# A nanobody against an acyl carrier protein

A methionine sits near the start of a helix, offering a long, flexible, oily side chain to any binder that approaches. Around it lie small alanines and other hydrophobic residues, with a group of acidic side chains farther along. This is our site on an acyl carrier protein from Chitinophaga sp.

Target sequence: MSDINTFRKNFVGIFPKEPANLTNDTIFRSIPEWDSMAALALIAMLDDEYKIEVEIEELKQANTINELYSFVQSKS

Starting nanobody: QVQLQESGGGLVQAGGSLRLSCAASGGTSSIRAMGWFRQAPGKEREFVAASKVSGDSTYYADSVRGRFTISRDNAKNTVYLEMNSLKPEDTAVYYCAATRGRPYYILYESFIDFWGQGTQVTVSS

Predicted starting complex, target first:
Amino acid sequence: MSDINTFRKNFVGIFPKEPANLTNDTIFRSIPEWDSMAALALIAMLDDEYKIEVEIEELKQANTINELYSFVQSKS
Amino acid sequence: QVQLQESGGGLVQAGGSLRLSCAASGGTSSIRAMGWFRQAPGKEREFVAASKVSGDSTYYADSVRGRFTISRDNAKNTVYLEMNSLKPEDTAVYYCAATRGRPYYILYESFIDFWGQGTQVTVSS
Repeated sequence: MSDINTFRKNFVGIFPKEPANLTNDTIFRSIPEWDSMAALALIAMLDDEYKIEVEIEELKQANTINELYSFVQSKS
Repeated sequence: QVQLQESGGGLVQAGGSLRLSCAASGGTSSIRAMGWFRQAPGKEREFVAASKVSGDSTYYADSVRGRFTISRDNAKNTVYLEMNSLKPEDTAVYYCAATRGRPYYILYESFIDFWGQGTQVTVSS
């Protein structure tokens, strides 16, 4: 399992325009870059980088990068 | 140079079905994902569906989820889009797309490396 800094880098990489000043505690669905395509890109990134298949409803459990990282670790 | 060739477009009544095909040729070993975008008159081109080249992962826009199915024949470097329960708002030029970068780049028009010429789908009411 890669560390959280690598995970954050992979997370910001899902956006065509990289979000500025994103922290591990930012509520990522509230940032301007977040839209319905971002949700799909997140699912695709988790599949590609972490080999987990998740539904969008499962991702609603996590609101921050910290929470998302913990969720991904629980699926590994 | 990768080339993408679409086929299967046409005219169909609402509620009907069509199957689109897109064959890739040339330096296809560099392709990480393939998929479909569409552009209706007066609108921006939008993502429809995509498949990773590696593995079985597929992705759908909300507007087509449950009605469209993407599949891939790896031996032929071909993706298919089976479109069911078609609606007039599905009327558009459908473009095959491919990306060399990370597979999820397929979701964003600005990251697409290769485009087909497009095939017209018209759904009459």

Numbering runs sequentially along each chain, without an antibody scheme. The structures and binding outcomes here are computational estimates, and none has been measured.

The methionine is the target's M37. At the start, the binder's framework F47 and CDR3 residues L107 and Y108 rest against it, while Y104 covers the target's I14, A44, M45 and D48. The binder's K52 and R102 pair with the acidic group, D47, D48 and E49. Every change is made in the binder and compared with the current lead, the best design so far.

## S57F+R102E

Our first step, S57F+R102E, gives a far poorer predicted binder. S57 in CDR2 hydrogen-bonds to the target's D47, and R102 in CDR3 forms a salt bridge with E49. Phenylalanine cannot make that hydrogen bond, and glutamate brings acid toward acid. Either could hurt, but the pair yields no reliable pose to inspect.

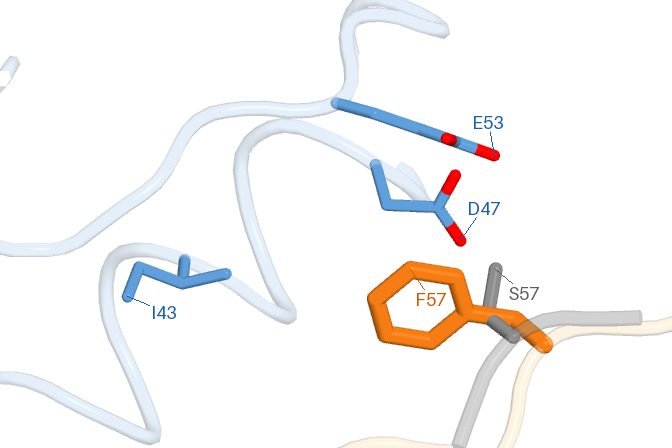
S57F near the target's I43, D47 and E53, with the old side chain gray, the new one orange and target residues blue. These views use one predicted model apiece and draw its polar contacts as dashes; the text goes by what most predictions agree on, which may be fewer bonds.

## R102P

With R102P, predicted affinity is essentially unchanged. Proline gives up the E49 salt bridge and only grazes the target's D48, while the binder's Y104 gains a backbone hydrogen bond to D48. The bridge seems dispensable, or at least replaceable. We stay with the starting design.

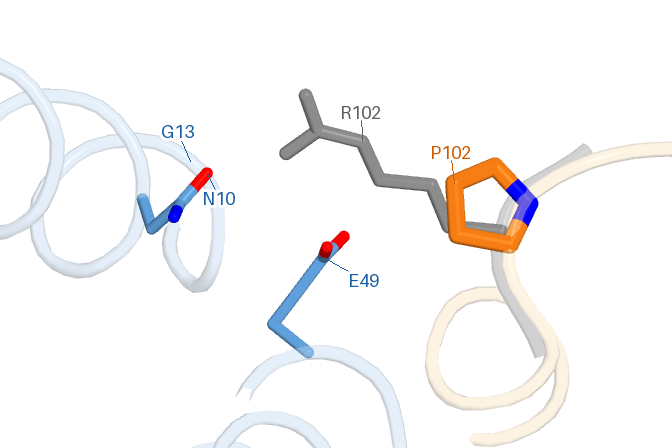
R102P with the target's N10, G13 and E49.

## P103I

P103I is predicted to improve binding and becomes the current lead. Like proline, this CDR3 isoleucine leans on the target's D48, but it adds a backbone hydrogen bond, plausibly because replacing proline frees the backbone amide. D48 also trades salt-bridge partners, from the binder's K52 to R32.

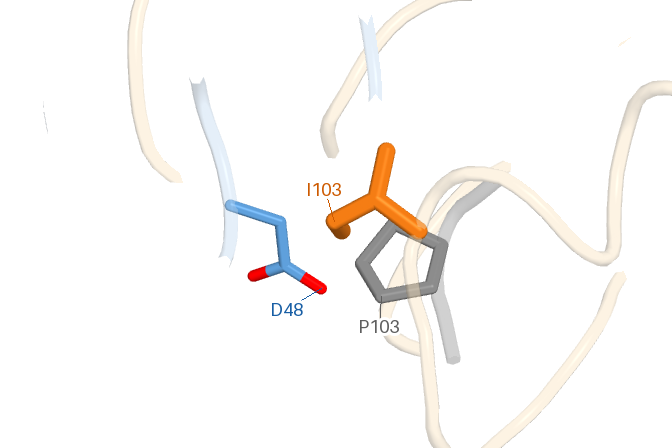
P103I beside the target's D48.

## L107F

Next comes L107F, which is superior by the score and is carried forward. Leucine touches the target's M37, L40 and A41; phenylalanine keeps these and reaches A44. Small alanines probably leave room for a broad ring to lie against the helix. Nearby, the binder's I103 gains A44 but loses its new hydrogen bond, and Y104 gains one to E49.

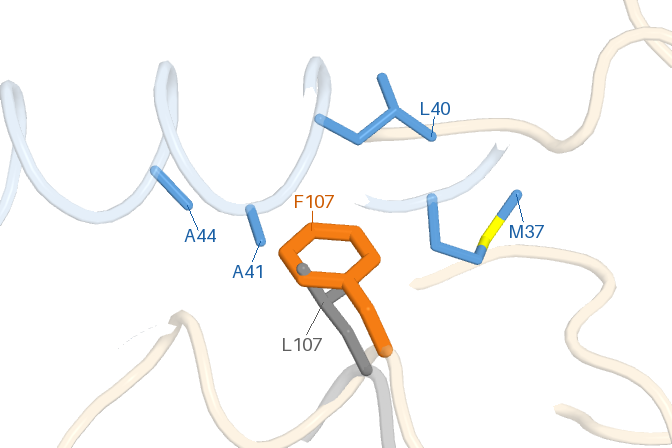
L107F against the target's M37, L40, A41 and A44.

## Y104W+Y108I

Predicted affinity is lower with Y104W+Y108I. Tryptophan retains much of the tyrosine's packing and hydrogen-bonds to the target's G13 backbone instead of E49. Isoleucine at 108 keeps only P16, losing M37 and the hydrogen bond to D35. That shrinking footprint is a plausible cause, though this step cannot separate the changes.

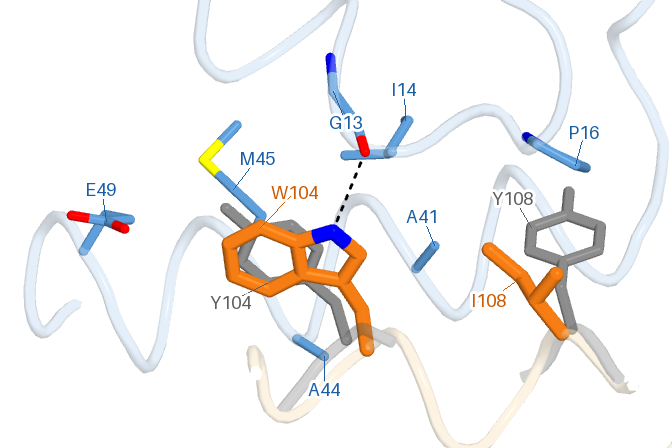
Y104W+Y108I with the target's G13, I14, P16, A41, A44, M45 and E49.

## Y59P

Y59P is inferior by the score. The CDR2 tyrosine lies against the target's A44, whereas proline scarcely reaches L40. The binder also loses S57's hydrogen bond to D47 and I103's contact with A44, so proline may disturb the surrounding backbone as well as remove a ring.

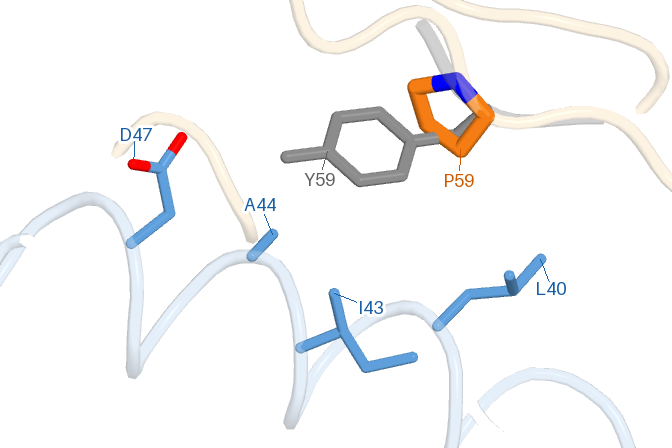
Y59P near the target's L40, I43, A44 and D47.

## I103R+Y108S

Together, I103R+Y108S are predicted to impair binding severely, and no dependable pose emerges. I103 normally covers the target's A44 and D48, while Y108 spans P16, D35 and M37. Both changes remove hydrophobic surface, a likely cost that we cannot divide between them.

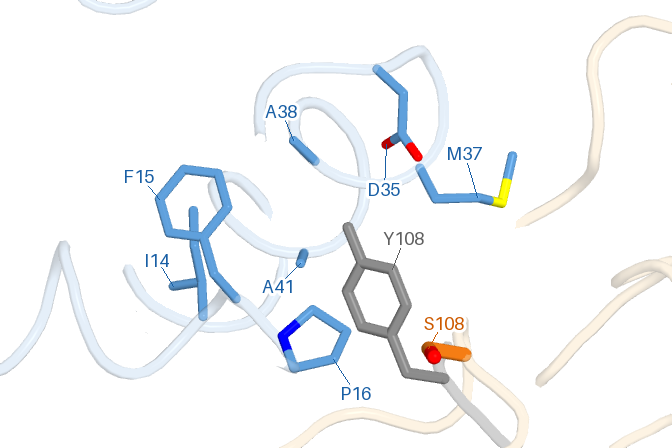
Y108S near the target's I14, P16, D35 and M37.

## R102D+Y104S

R102D+Y104S makes a poorer predicted binder. Aspartate replaces the salt bridge to the target's E49 with a like-charge encounter. Serine still touches I14 and A41 but loses A44, M45, D48 and the E49 hydrogen bond. Repulsion and lost packing may both contribute, despite the binder's K52 regaining D48.

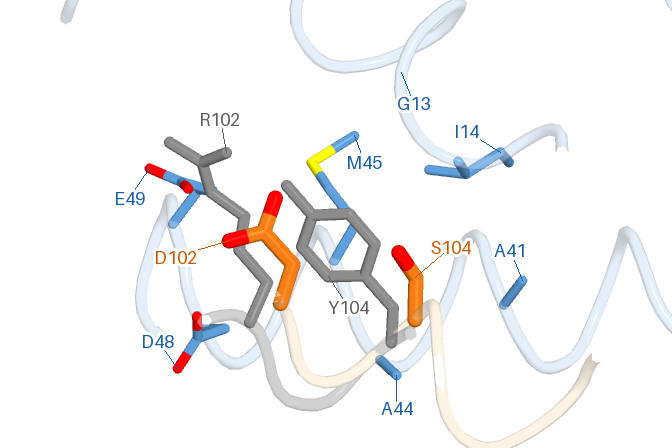
R102D+Y104S with the target's I14, A41, A44, M45, D48 and E49.

## Y104F

Y104F leaves the score about level, so we keep tyrosine. Without the hydroxyl, the hydrogen bond to the target's E49 disappears, and the ring settles against G13, I14, A41 and M45. The binder's Y108 shifts its hydrogen bond from D35 to the I14 backbone. At 104, the ring appears to matter more than the hydroxyl.

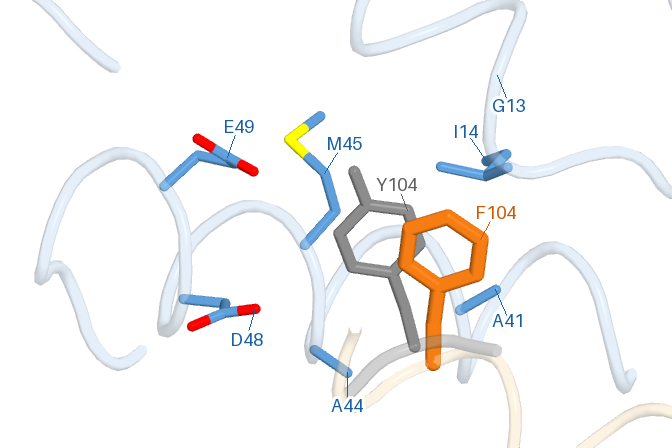
Y104F with the target's G13, I14, A41, A44, M45, D48 and E49.

## R32Q+F107Y

For R32Q+F107Y, predicted affinity is much lower. In CDR1, glutamine loses arginine's salt bridge to the target's D48 and finds no lasting partner. Tyrosine at 107 keeps M37, L40 and A41 but loses A44. Its hydroxyl may suit this oily surface badly, although neither change is isolated here.

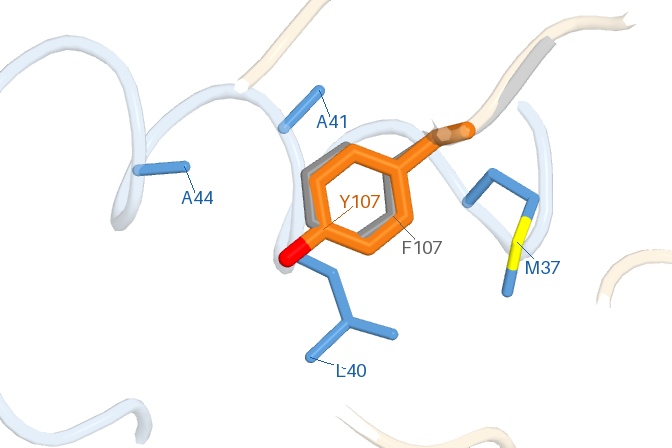
F107Y against the target's M37, L40, A41 and A44.

## Y104F+F107N

Y104F+F107N is far inferior by the score, with the pose too uncertain to read. Since Y104F alone is tolerated, suspicion falls on N107. A small polar amide is probably a poor substitute for a ring covering the target's M37, L40, A41 and A44.

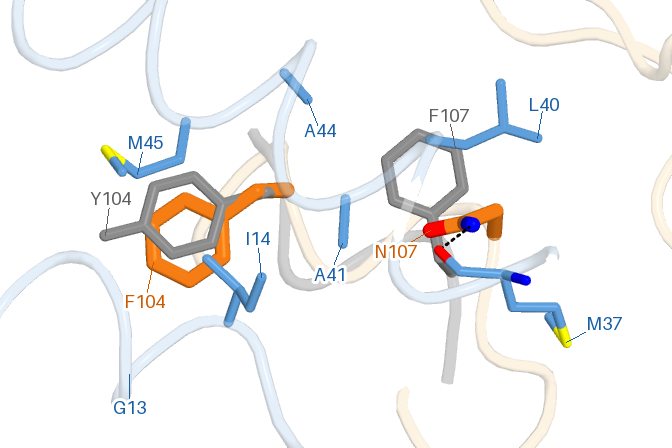
Y104F+F107N near the target's I14, M37, L40, A41, A44 and M45.

## F107V

F107V is predicted to impair binding. Valine remains hydrophobic but reaches only the target's L40 and A41, surrendering M37 and A44. The binder's I103 loses A44 too. Position 107 seems to need reach as well as a nonpolar surface.

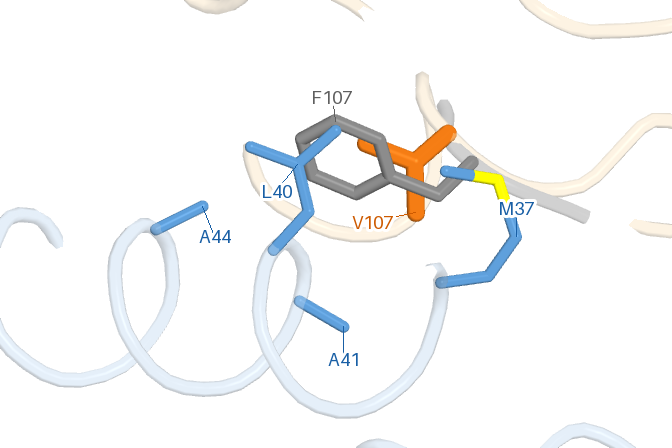
F107V with the target's M37, L40, A41 and A44.

## Y108V

Y108V produces a poorer predicted binder. Valine holds on to the target's P16, but the contacts with M37 and D35, including the hydrogen bond, are gone. This echoes the isoleucine pattern and suggests that a short, branched side chain cannot span from the P16 loop to the helix.

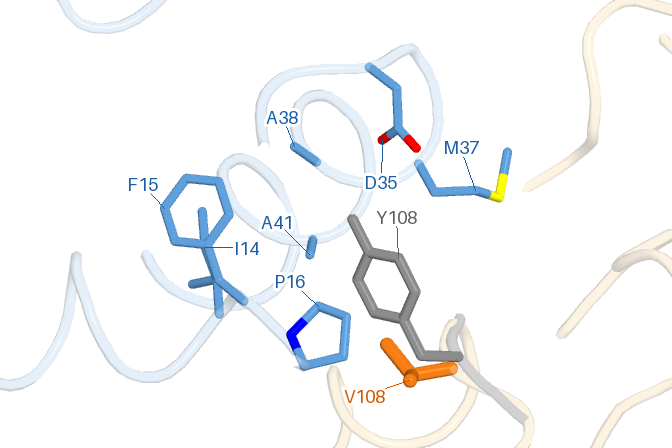
Y108V near the target's I14, P16, D35 and M37.

## K52R+F111R

Predicted affinity is higher with K52R+F111R, and this becomes the current lead. In CDR2, K52 pairs with the target's D47; arginine bridges both D47 and D48, although it sits near the positive K51. In CDR3, F111 rests on F15 and P16; arginine keeps P16 and hydrogen-bonds to the backbone of G13, I14 and F15.

Arginine's broad, donor-rich tip suits both carboxylates and backbone carbonyls, so either change could explain the gain. It comes even though the binder's Y104 lets go of D48 and E49.

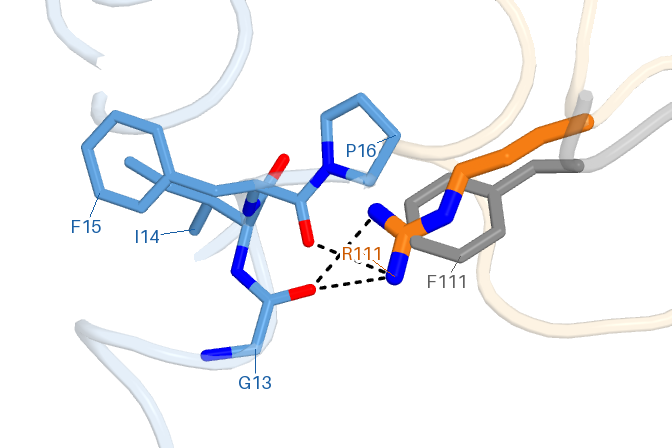
F111R beside the target's G13, I14, F15 and P16.

## S57K+Y104R

S57K+Y104R scores about the same as the current lead and is not kept. Lysine trades serine's hydrogen bond to the target's D47 for one to the V54 backbone and a salt bridge with E55. R104 preserves the tyrosine's packing and adds salt bridges with D48 and E49. Losses elsewhere, including the binder's Y59 hydrogen bond to D47, may offset these additions.

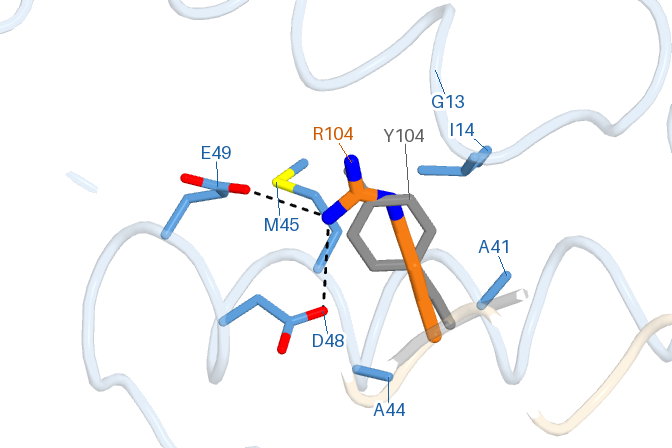
Y104R with the target's I14, A41, A44, M45, D48 and E49.

## Y104R

On its own, Y104R is inferior by the score. Arginine pairs with the target's E49 and hydrogen-bonds to the G13 backbone, but now loses A44 and M45. Comparison with the previous step suggests that K57 compensates, and that arginine is tolerated here when the hydrophobic packing survives.

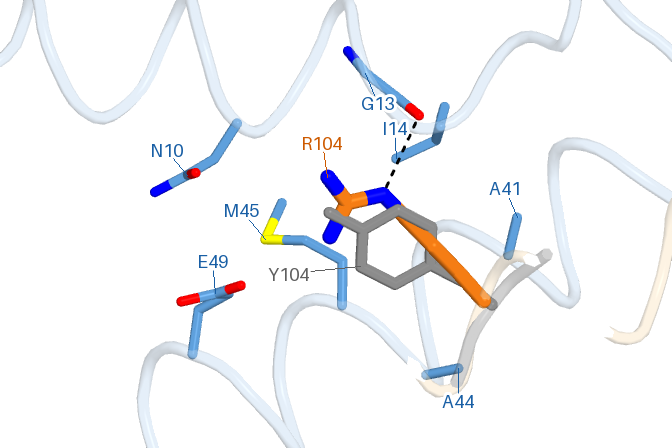
Y104R with the target's G13, I14, A41, A44, M45 and E49.

## R32K

R32K makes no appreciable difference to predicted affinity and is not adopted. In this lead, R32 only brushes the target's D48, and lysine makes no persistent contact. There is apparently little here to lose.

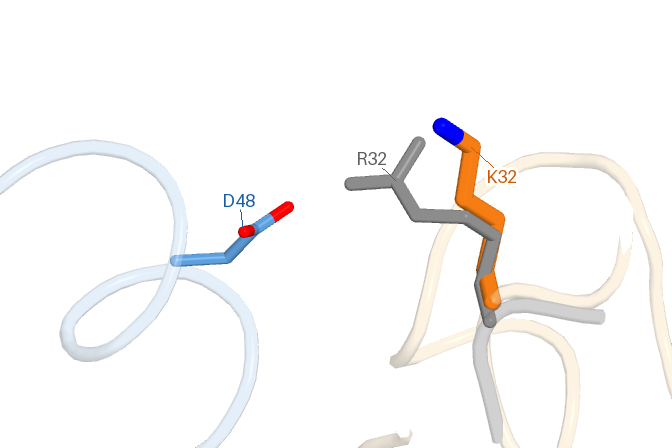
R32K near the target's D48.

## K52R+P103I+L107F+F111R

The best design overall carries K52R+P103I+L107F+F111R. It is a far better predicted binder than the starting nanobody, and its interface is modelled with confidence.

Final nanobody: QVQLQESGGGLVQAGGSLRLSCAASGGTSSIRAMGWFRQAPGKEREFVAASRVSGDSTYYADSVRGRFTISRDNAKNTVYLEMNSLKPEDTAVYYCAATRGRIYYIFYESRIDFWGQGTQVTVSS

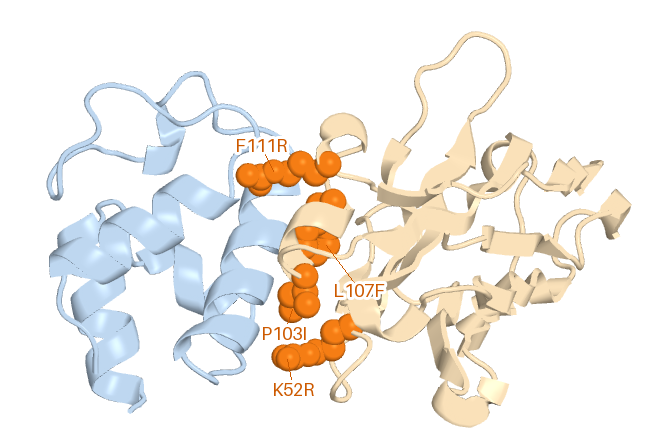
The whole final complex, with the target pale blue, the binder pale orange and the side chains that differ from the start as orange spheres.

So what does this target want? The predictions favor broad hydrophobic cover over its helix. On the binder, that means phenylalanine at 107 across the target's M37, L40, A41 and A44, tyrosine or phenylalanine at 104 over I14 and M45, and tyrosine at 108 spanning P16 and M37. The binder's I103 and Y59 complete the cover around A44.

Around this core, they favor hydrogen-bond donors and positive charge. The binder's R52 faces the target's D47 and D48, and R111 meets the backbone from G13 to F15, though these arginines are supported only as a pair. Position 102 can do without its salt bridge, and 32 accepts lysine.

The predictions argue against small side chains at 107 or 108, proline at 59 and, less directly, polar groups at 107 or acids at 102 facing the target's E49. Above all, they favor keeping the hydrophobic core covered over trading that cover for another salt bridge.